The starting design is an antibody Fv, with a heavy chain (HC) and a light chain (LC), set against a YCII-related domain-containing protein from Gammaproteobacteria.

Target: MAQFLMIMLEGDSVGDWATYVNSLAEQGRLRGGSSLGNGIRLTKGNADQPCNATGFIRVEASSLEDARSLLRGNPLFEGGGVIELLEELPG

Starting design: VH: EVQLQQSGTVLARPGASVKMSCEASGYSIRSSEFHWVKQRPGQGLEWIGAINPSNGKTSYIQKFKGKAKLTAVTSTTSVYMELSSLTNEDSAVYYCTLAFYFRMEIYWGQGTLVTVSA VL: EIVLTQSPVTLSVTPGDSVSLSCRASRDVSRLLHWFQQTSHESPRLLIKYANMLDSGIPSRFSGSGSGTDFTLSINSVETEDFGMYFCQQPKTKPYTFGGGTKLEIK

This is the structural model for those sequences.
Amino acid sequence: MAQFLMIMLEGDSVGDWATYVNSLAEQGRLRGGSSLGNGIRLTKGNADQPCNATGFIRVEASSLEDARSLLRGNPLFEGGGVIELLEELPG
Amino acid sequence: EVQLQQSGTVLARPGASVKMSCEASGYSIRSSEFHWVKQRPGQGLEWIGAINPSNGKTSYIQKFKGKAKLTAVTSTTSVYMELSSLTNEDSAVYYCTLAFYFRMEIYWGQGTLVTVSA
Amino acid sequence: EIVLTQSPVTLSVTPGDSVSLSCRASRDVSRLLHWFQQTSHESPRLLIKYANMLDSGIPSRFSGSGSGTDFTLSINSVETEDFGMYFCQQPKTKPYTFGGGTKLEIK
């Protein structure tokens, strides 16, 4: 089992976030997360840009394919929004 | 850090109504829900209801239907609870809480003391 | 609605003792149970979420266990700042009911 980040980017959501997060907890897959607020994207020598990330959820899964299956019911994903799903490598 | 600031102490007579406020500061309230909780002196916690500030949708425990009214102001991070037909049983501290689903965090306001006396 | 029953109502201990507090749900709530602490004159704070996940900044002497209908909050080696009230809450189904509380007090 490894840990994966679901990074919620921009988009409209469909459904209920409490229901989704509770389902991950009931499956024993929920490991953490945070809401993200005001952010900027910085490049040396360029003007600051807005950041799209609105939050992340940390889950436990056996593979990227298994983690992908946990997007079922995610309100942002089901609404056609953008999610980045990444493996957190052990440190 | 998210902070919840609640309105001040209320002294009221039986039969009156009171409207109290809760304002969140410091962060976006996206993907969150406000809840209200009653605590009488020396007693436990009693869930009253919840409001989604994004769409105004409410839910209440049966005991408080018709007694409590939750509202939200769409362009701000403020929610309100109005209690009607006050009795001595309504004398309590009323907490607002804010639950963030991604963060799995629940923040509590400082409470609003309501004292109802004849 | 789901009824949460906490026991004992009062638990008197000496600092350094280890204790367990019980919360029982009238129906299955899976892992969906939170624990809150309320020390004197302050608002409650979240200790444990989803039965066994410590909230950020909570000392490791606190732990939670259980699923379904039976849940336990454990405190290894109680410290003086731990005295106060402890409440469980189920976030599975609205209304999100609380237990009646357990008072942890100094012997």

Numbering is sequential along each chain, and residues without an HC or LC label belong to the target. CDR-H3 spans a helix and the neighbouring strands: HC Y101 lies against W17 and A18, while HC F102 nestles among M8, W17, S34, S35, T54, G55 and I57. Farther along the helix, LC Y50 hydrogen-bonds to N22 and LC K92 forms a salt bridge with E26. All structures and binding effects here are computed predictions, not experimental results.

## Mutant 1

What happens when HC S54E and HC Y101I enter the starting design together?

Prediction: The pair stabilizes the complex and becomes the current lead. HC I101 keeps the tyrosine's contacts with W17 and A18 and adds V21, suggesting that a compact, branched side chain suits this hydrophobic helix face. HC R30 gains hydrogen bonds to S35 and L36, while HC F102 loses its backbone bond to S34. HC position 54 has no consistent target contact before or after, though this mutant alone cannot divide the credit.

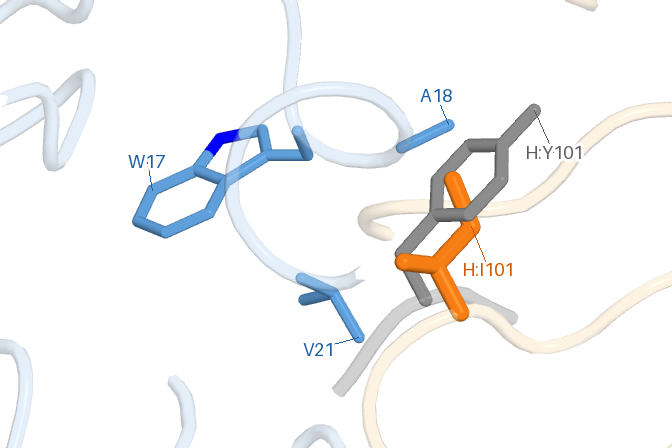
HC Y101I beside target W17, A18 and V21, with the old side chain gray, the new one orange and the target's residues blue. Throughout, dashed lines are the polar contacts of just the one model drawn; some don't hold up in repeat predictions, and the text doesn't count them.

## Mutant 2

How does the current lead respond to HC S28E with LC S30W?

Prediction: The complex is strongly destabilized. In the lead, HC S28 grazes S35 and L36, and LC S30 rests against E26. The mutant cannot be placed reliably on the target, so its contacts are unknown. Crowding by tryptophan or an awkwardly placed charge could be responsible.

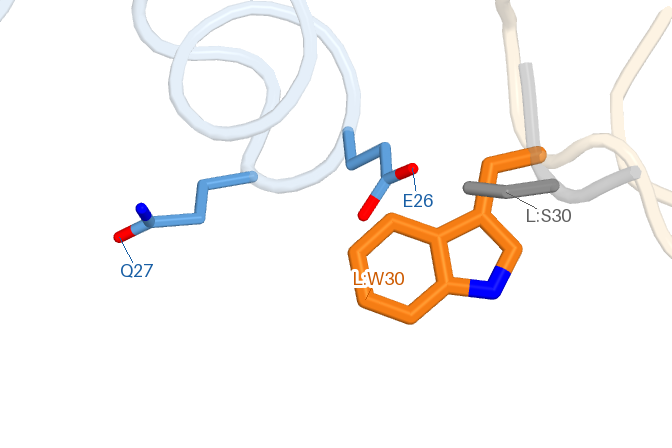
LC S30W with target E26 and Q27.

## Mutant 3

What does HC R30F do in CDR-H1?

Prediction: Stability is essentially unchanged, and the lead stays. The arginine touches T54 and hydrogen-bonds to the L36 backbone. Phenylalanine gives up that bond but keeps T54 and the main-chain bond to S35, and it reaches W17. HC S31 also gains a hydrogen bond to S35. Gains and losses appear to cancel.

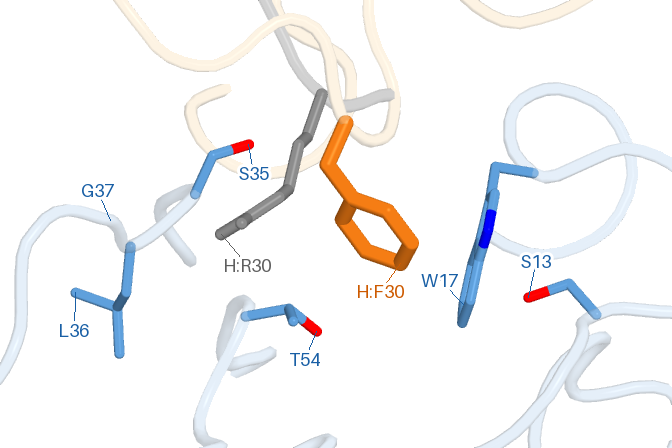
HC R30F among target W17, S35, L36 and T54.

## Mutant 4

What follows from combining HC F102W and LC S30L?

Prediction: This pair greatly destabilizes the complex and leaves no dependable binding geometry. In the lead, HC F102 fills a hydrophobic hollow lined by M8, W17, V21, G33, S34, G55 and I57, which may be too tight for an indole. Leucine at LC position 30 would also put a nonpolar group beside acidic E26. Either replacement could be at fault.

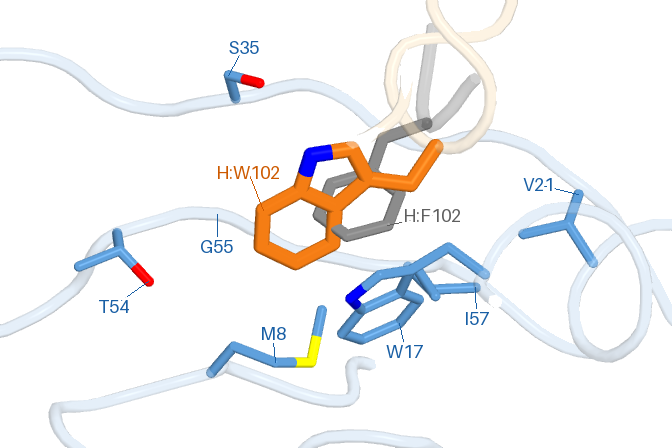
HC F102W among target M8, W17, V21, G55 and I57.

## Mutant 5

How do HC M104L and LC L32F affect the complex?

Prediction: They destabilize it severely, and no trustworthy docked structure emerges. In the lead, HC M104 touches target L30, and LC L32 sits against N22 and E26. Both replacements stay hydrophobic, so shape may be the issue: leucine branches where methionine is slender, and phenylalanine needs more room than leucine.

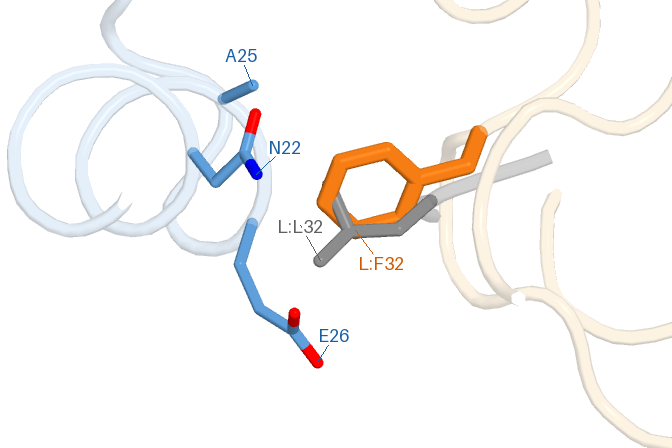
LC L32F near target N22, A25 and E26.

## Mutant 6

What is the effect of HC I101Y, with HC E54 left in place?

Prediction: Restoring tyrosine destabilizes the complex. It still meets W17 and A18, but both it and HC F102 lose touch with V21. HC F102 regains its backbone bond to S34, while HC R30 loses its bonds to S35 and L36. This reversal isolates HC I101 as a contributor to the first mutant's gain, probably through a closer fit to the helix.

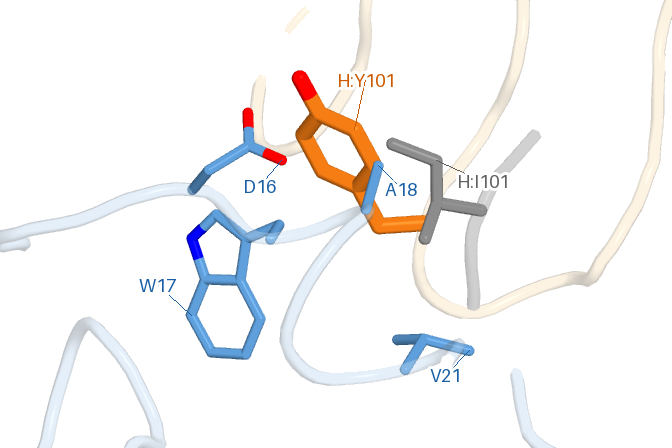
HC I101Y with target W17, A18 and V21.

## Mutant 7

Where does HC I101L together with LC L32K lead?

Prediction: The result is a large destabilization, with no reliable placement on the target. Leucine branches differently from isoleucine and may fit W17, A18 and V21 less well. Lysine might seem a natural partner for E26, but it replaces a leucine seated against both N22 and E26. The two effects cannot be separated.

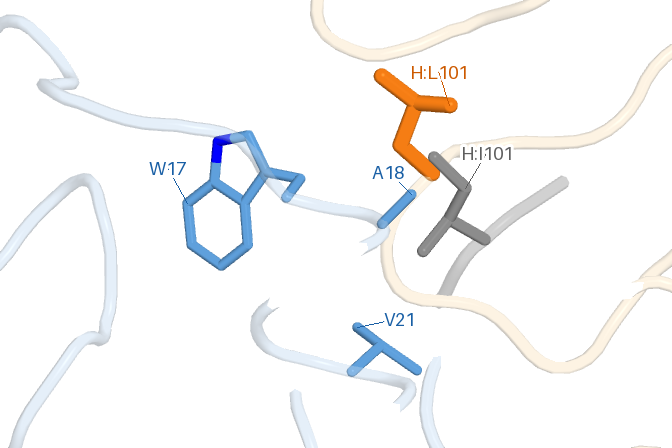
HC I101L against target W17, A18 and V21.

## Mutant 8

What comes of HC S31G?

Prediction: The replacement stabilizes the complex and joins the current lead. Serine leans on W17, whereas glycine only brushes it. Neighbouring HC R30 trades its contacts with L36 and T54 for contact with W17 and hydrogen bonds to the backbones of L9 and G11. HC F102 slips away from V21. Removing the serine side chain plausibly lets the arginine settle into a better position.

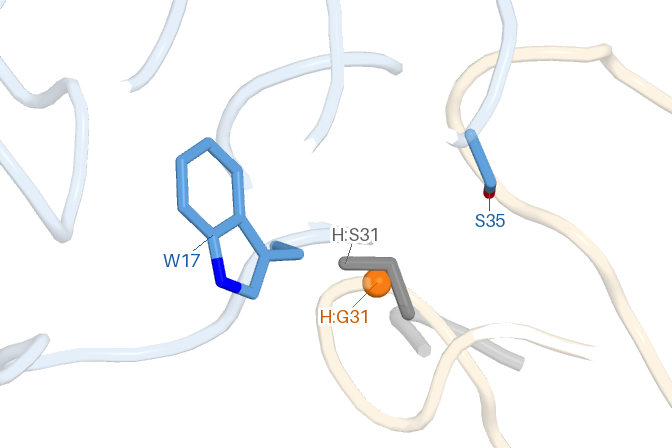
HC S31G beside target W17 and S35.

## Mutant 9

How does LC Y50S play out in CDR-L2?

Prediction: It sharply destabilizes the complex. Tyrosine hydrogen-bonds to N22 and covers A25 and target L30, while serine manages only a faint contact with A25. HC R30 also loses its hold on L9 and W17. Serine keeps a hydroxyl but apparently lacks the reach and nonpolar surface this patch needs.

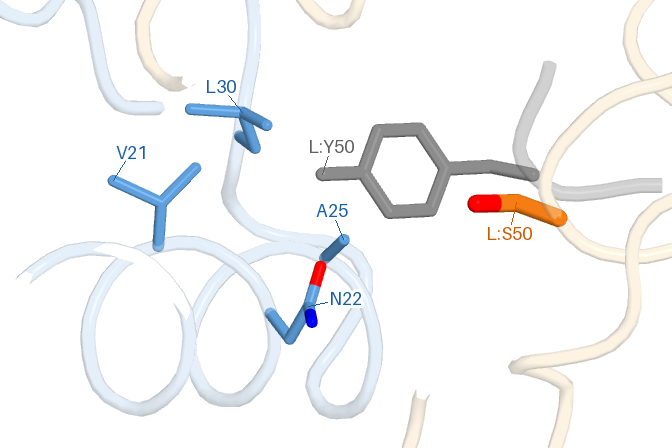
LC Y50S with target N22, A25 and L30.

## Mutant 10

What difference does HC S28T make?

Prediction: The complex is about as stable as before, so the lead keeps serine. Both residues skim S35, L36 and T54. At this edge of the interface, an extra methyl group seems to find little to bury.

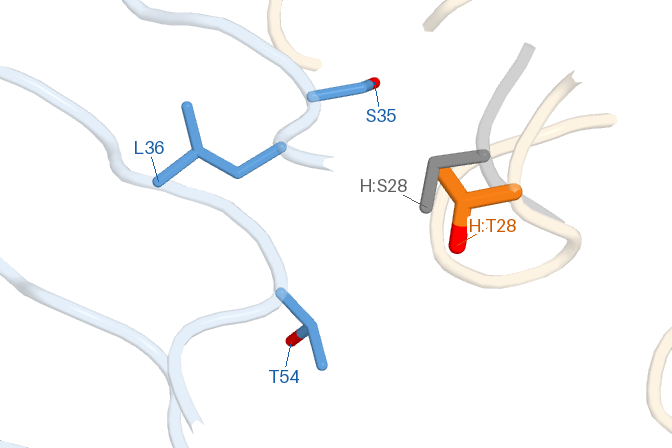
HC S28T near target S35, L36 and T54.

## Mutant 11

What results from pairing HC G31A with LC P91W?

Prediction: Together they stabilize the complex, and both are carried forward. HC A31 makes fuller contact with W17 than glycine does, and HC R30 adds T54 and L76. LC W91 keeps proline's main-chain hydrogen bond to N22, with no clear new contact for its ring. Meanwhile, HC F102 loses a backbone bond to G33, HC M104 leaves target L30, and LC Y50 loses its bond to N22. Better packing around CDR-H1 may outweigh these losses, but neither replacement can be credited alone.

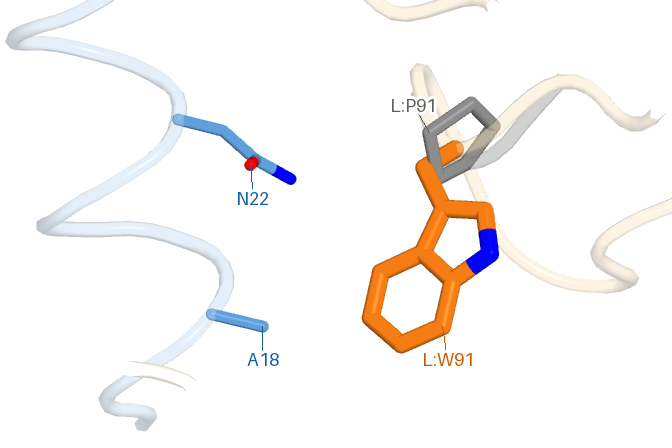
LC P91W beside target A18 and N22.

## Mutant 12

How does this lead take HC R30F with LC V29I?

Prediction: The combination is destabilizing. Phenylalanine keeps contact with W17 and T54 and makes a main-chain bond to S35, but arginine's hydrogen bonds to L9, G11 and T54 disappear, along with its L76 contact. LC Y50 regains its bond to N22. Neither residue at LC position 29 steadily engages the target, making the arginine's loss the likelier cause.

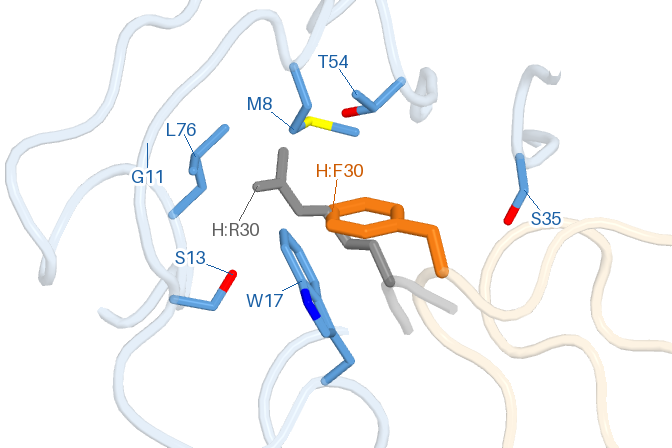
HC R30F among target G11, W17, S35, T54 and L76.

## Mutant 13

What if HC R30F is accompanied by HC A31G?

Prediction: The complex is destabilized relative to the lead. HC F30 reaches M8, W17 and T54 but cannot reproduce arginine's side-chain hydrogen bonds, and HC G31 only grazes W17 and S35. HC F102 shifts from G55 toward V21 and G33. The added nonpolar contacts seem insufficient to repay what CDR-H1 gives up.

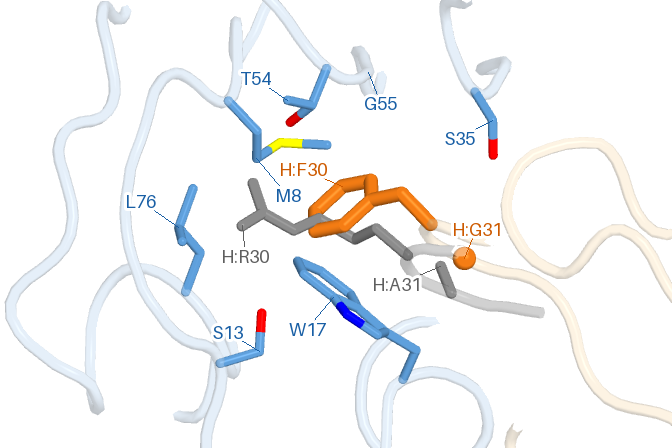
HC R30F and HC A31G with target M8, W17, S35 and T54.

## Mutant 14

What does LC K94R change in CDR-L3?

Prediction: Stability holds about level, and the lead keeps lysine. Lysine only just reaches D16, while arginine forms a salt bridge with it. The contacts do not explain the lack of gain, though ion pairs exposed to water often contribute little.

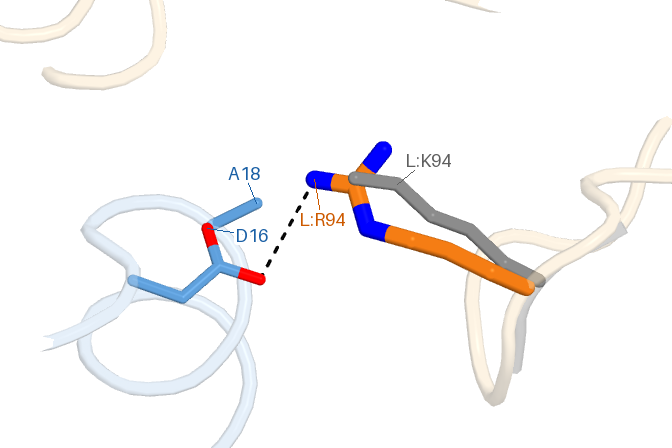
LC K94R near target D16 and A18.

## Mutant 15

How does HC R30F alone fare in the current lead?

Prediction: It destabilizes the complex. Phenylalanine touches M8, W17 and T54 and bonds to S35 through its main chain, but the hydrogen bonds to L9, G11 and T54 and the L76 contact are gone. The same replacement is neutral in mutant 3, where arginine has yet to make those interactions. Its value therefore seems to depend on how the surrounding residues position it.

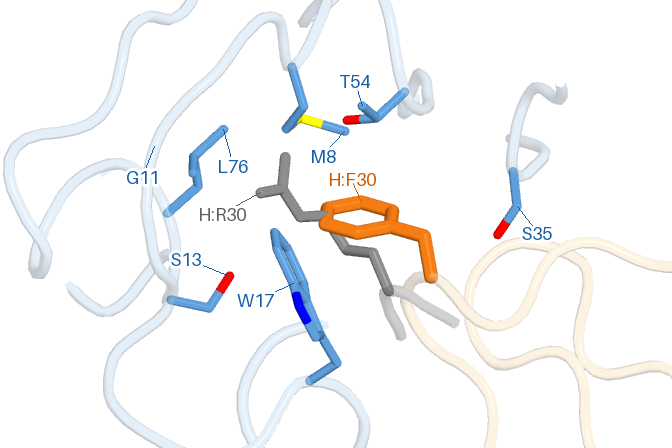
HC R30F with target M8, G11, W17, T54 and L76.

## Mutant 16

What do LC V29I and LC K94R do together?

Prediction: They leave stability much the same, and neither is kept. LC R94 again bridges to D16, and LC I29, like valine, has no steady target contact. This supports the inference that the cost in mutant 12 comes from HC R30F.

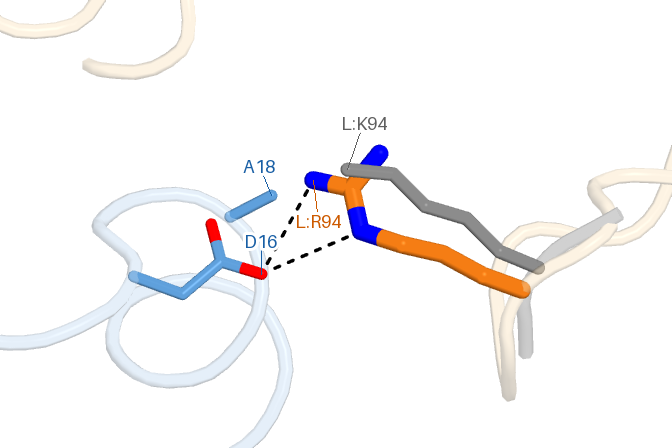
LC K94R with target D16 and A18.

## What the predictions favor

The best design is mutant 11, which carries HC S31A, HC S54E, HC Y101I and LC P91W. It is predicted to form a far more stable complex than the starting design, with a confidently modelled interface.

Final design: VH: EVQLQQSGTVLARPGASVKMSCEASGYSIRASEFHWVKQRPGQGLEWIGAINPENGKTSYIQKFKGKAKLTAVTSTTSVYMELSSLTNEDSAVYYCTLAFIFRMEIYWGQGTLVTVSA VL: EIVLTQSPVTLSVTPGDSVSLSCRASRDVSRLLHWFQQTSHESPRLLIKYANMLDSGIPSRFSGSGSGTDFTLSINSVETEDFGMYFCQQWKTKPYTFGGGTKLEIK

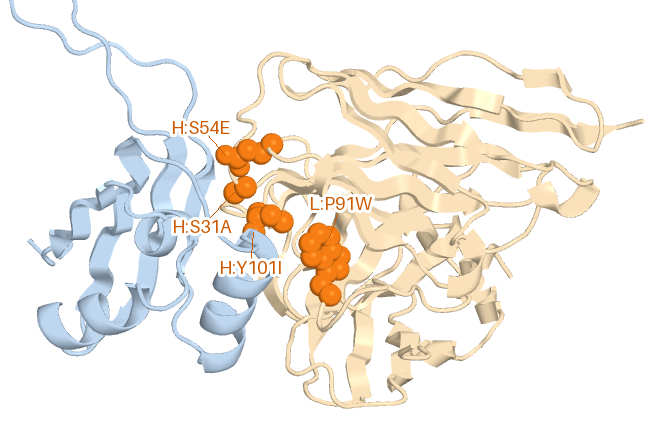
The whole final complex, with the target pale blue, the binder pale orange and the side chains that differ from the start as orange spheres.

The predictions favor a closely fitted hydrophobic core around W17. Isoleucine suits HC position 101 better than tyrosine, covering W17, A18 and V21, while HC F102 occupies the hollow beside M8 and I57. In CDR-H1, they favor a very small residue, glycine or alanine, at HC position 31, next to an HC R30 that can hydrogen-bond to L9, G11 and T54.

Farther along the helix, the favored design keeps the large aromatic LC Y50 over A25 and target L30, LC L32 against N22 and E26, a main-chain bond from LC position 91 to N22, and the salt bridge from LC K92 to E26.

The predictions argue against shrinking LC Y50 to serine or swapping a well-anchored HC R30 for phenylalanine. They also counsel caution over larger side chains at HC position 102 and LC positions 30 and 32, although those are tested only in paired replacements. Conservative changes at HC position 28 and LC positions 29 and 94 offer little predicted benefit, even when they add a salt bridge.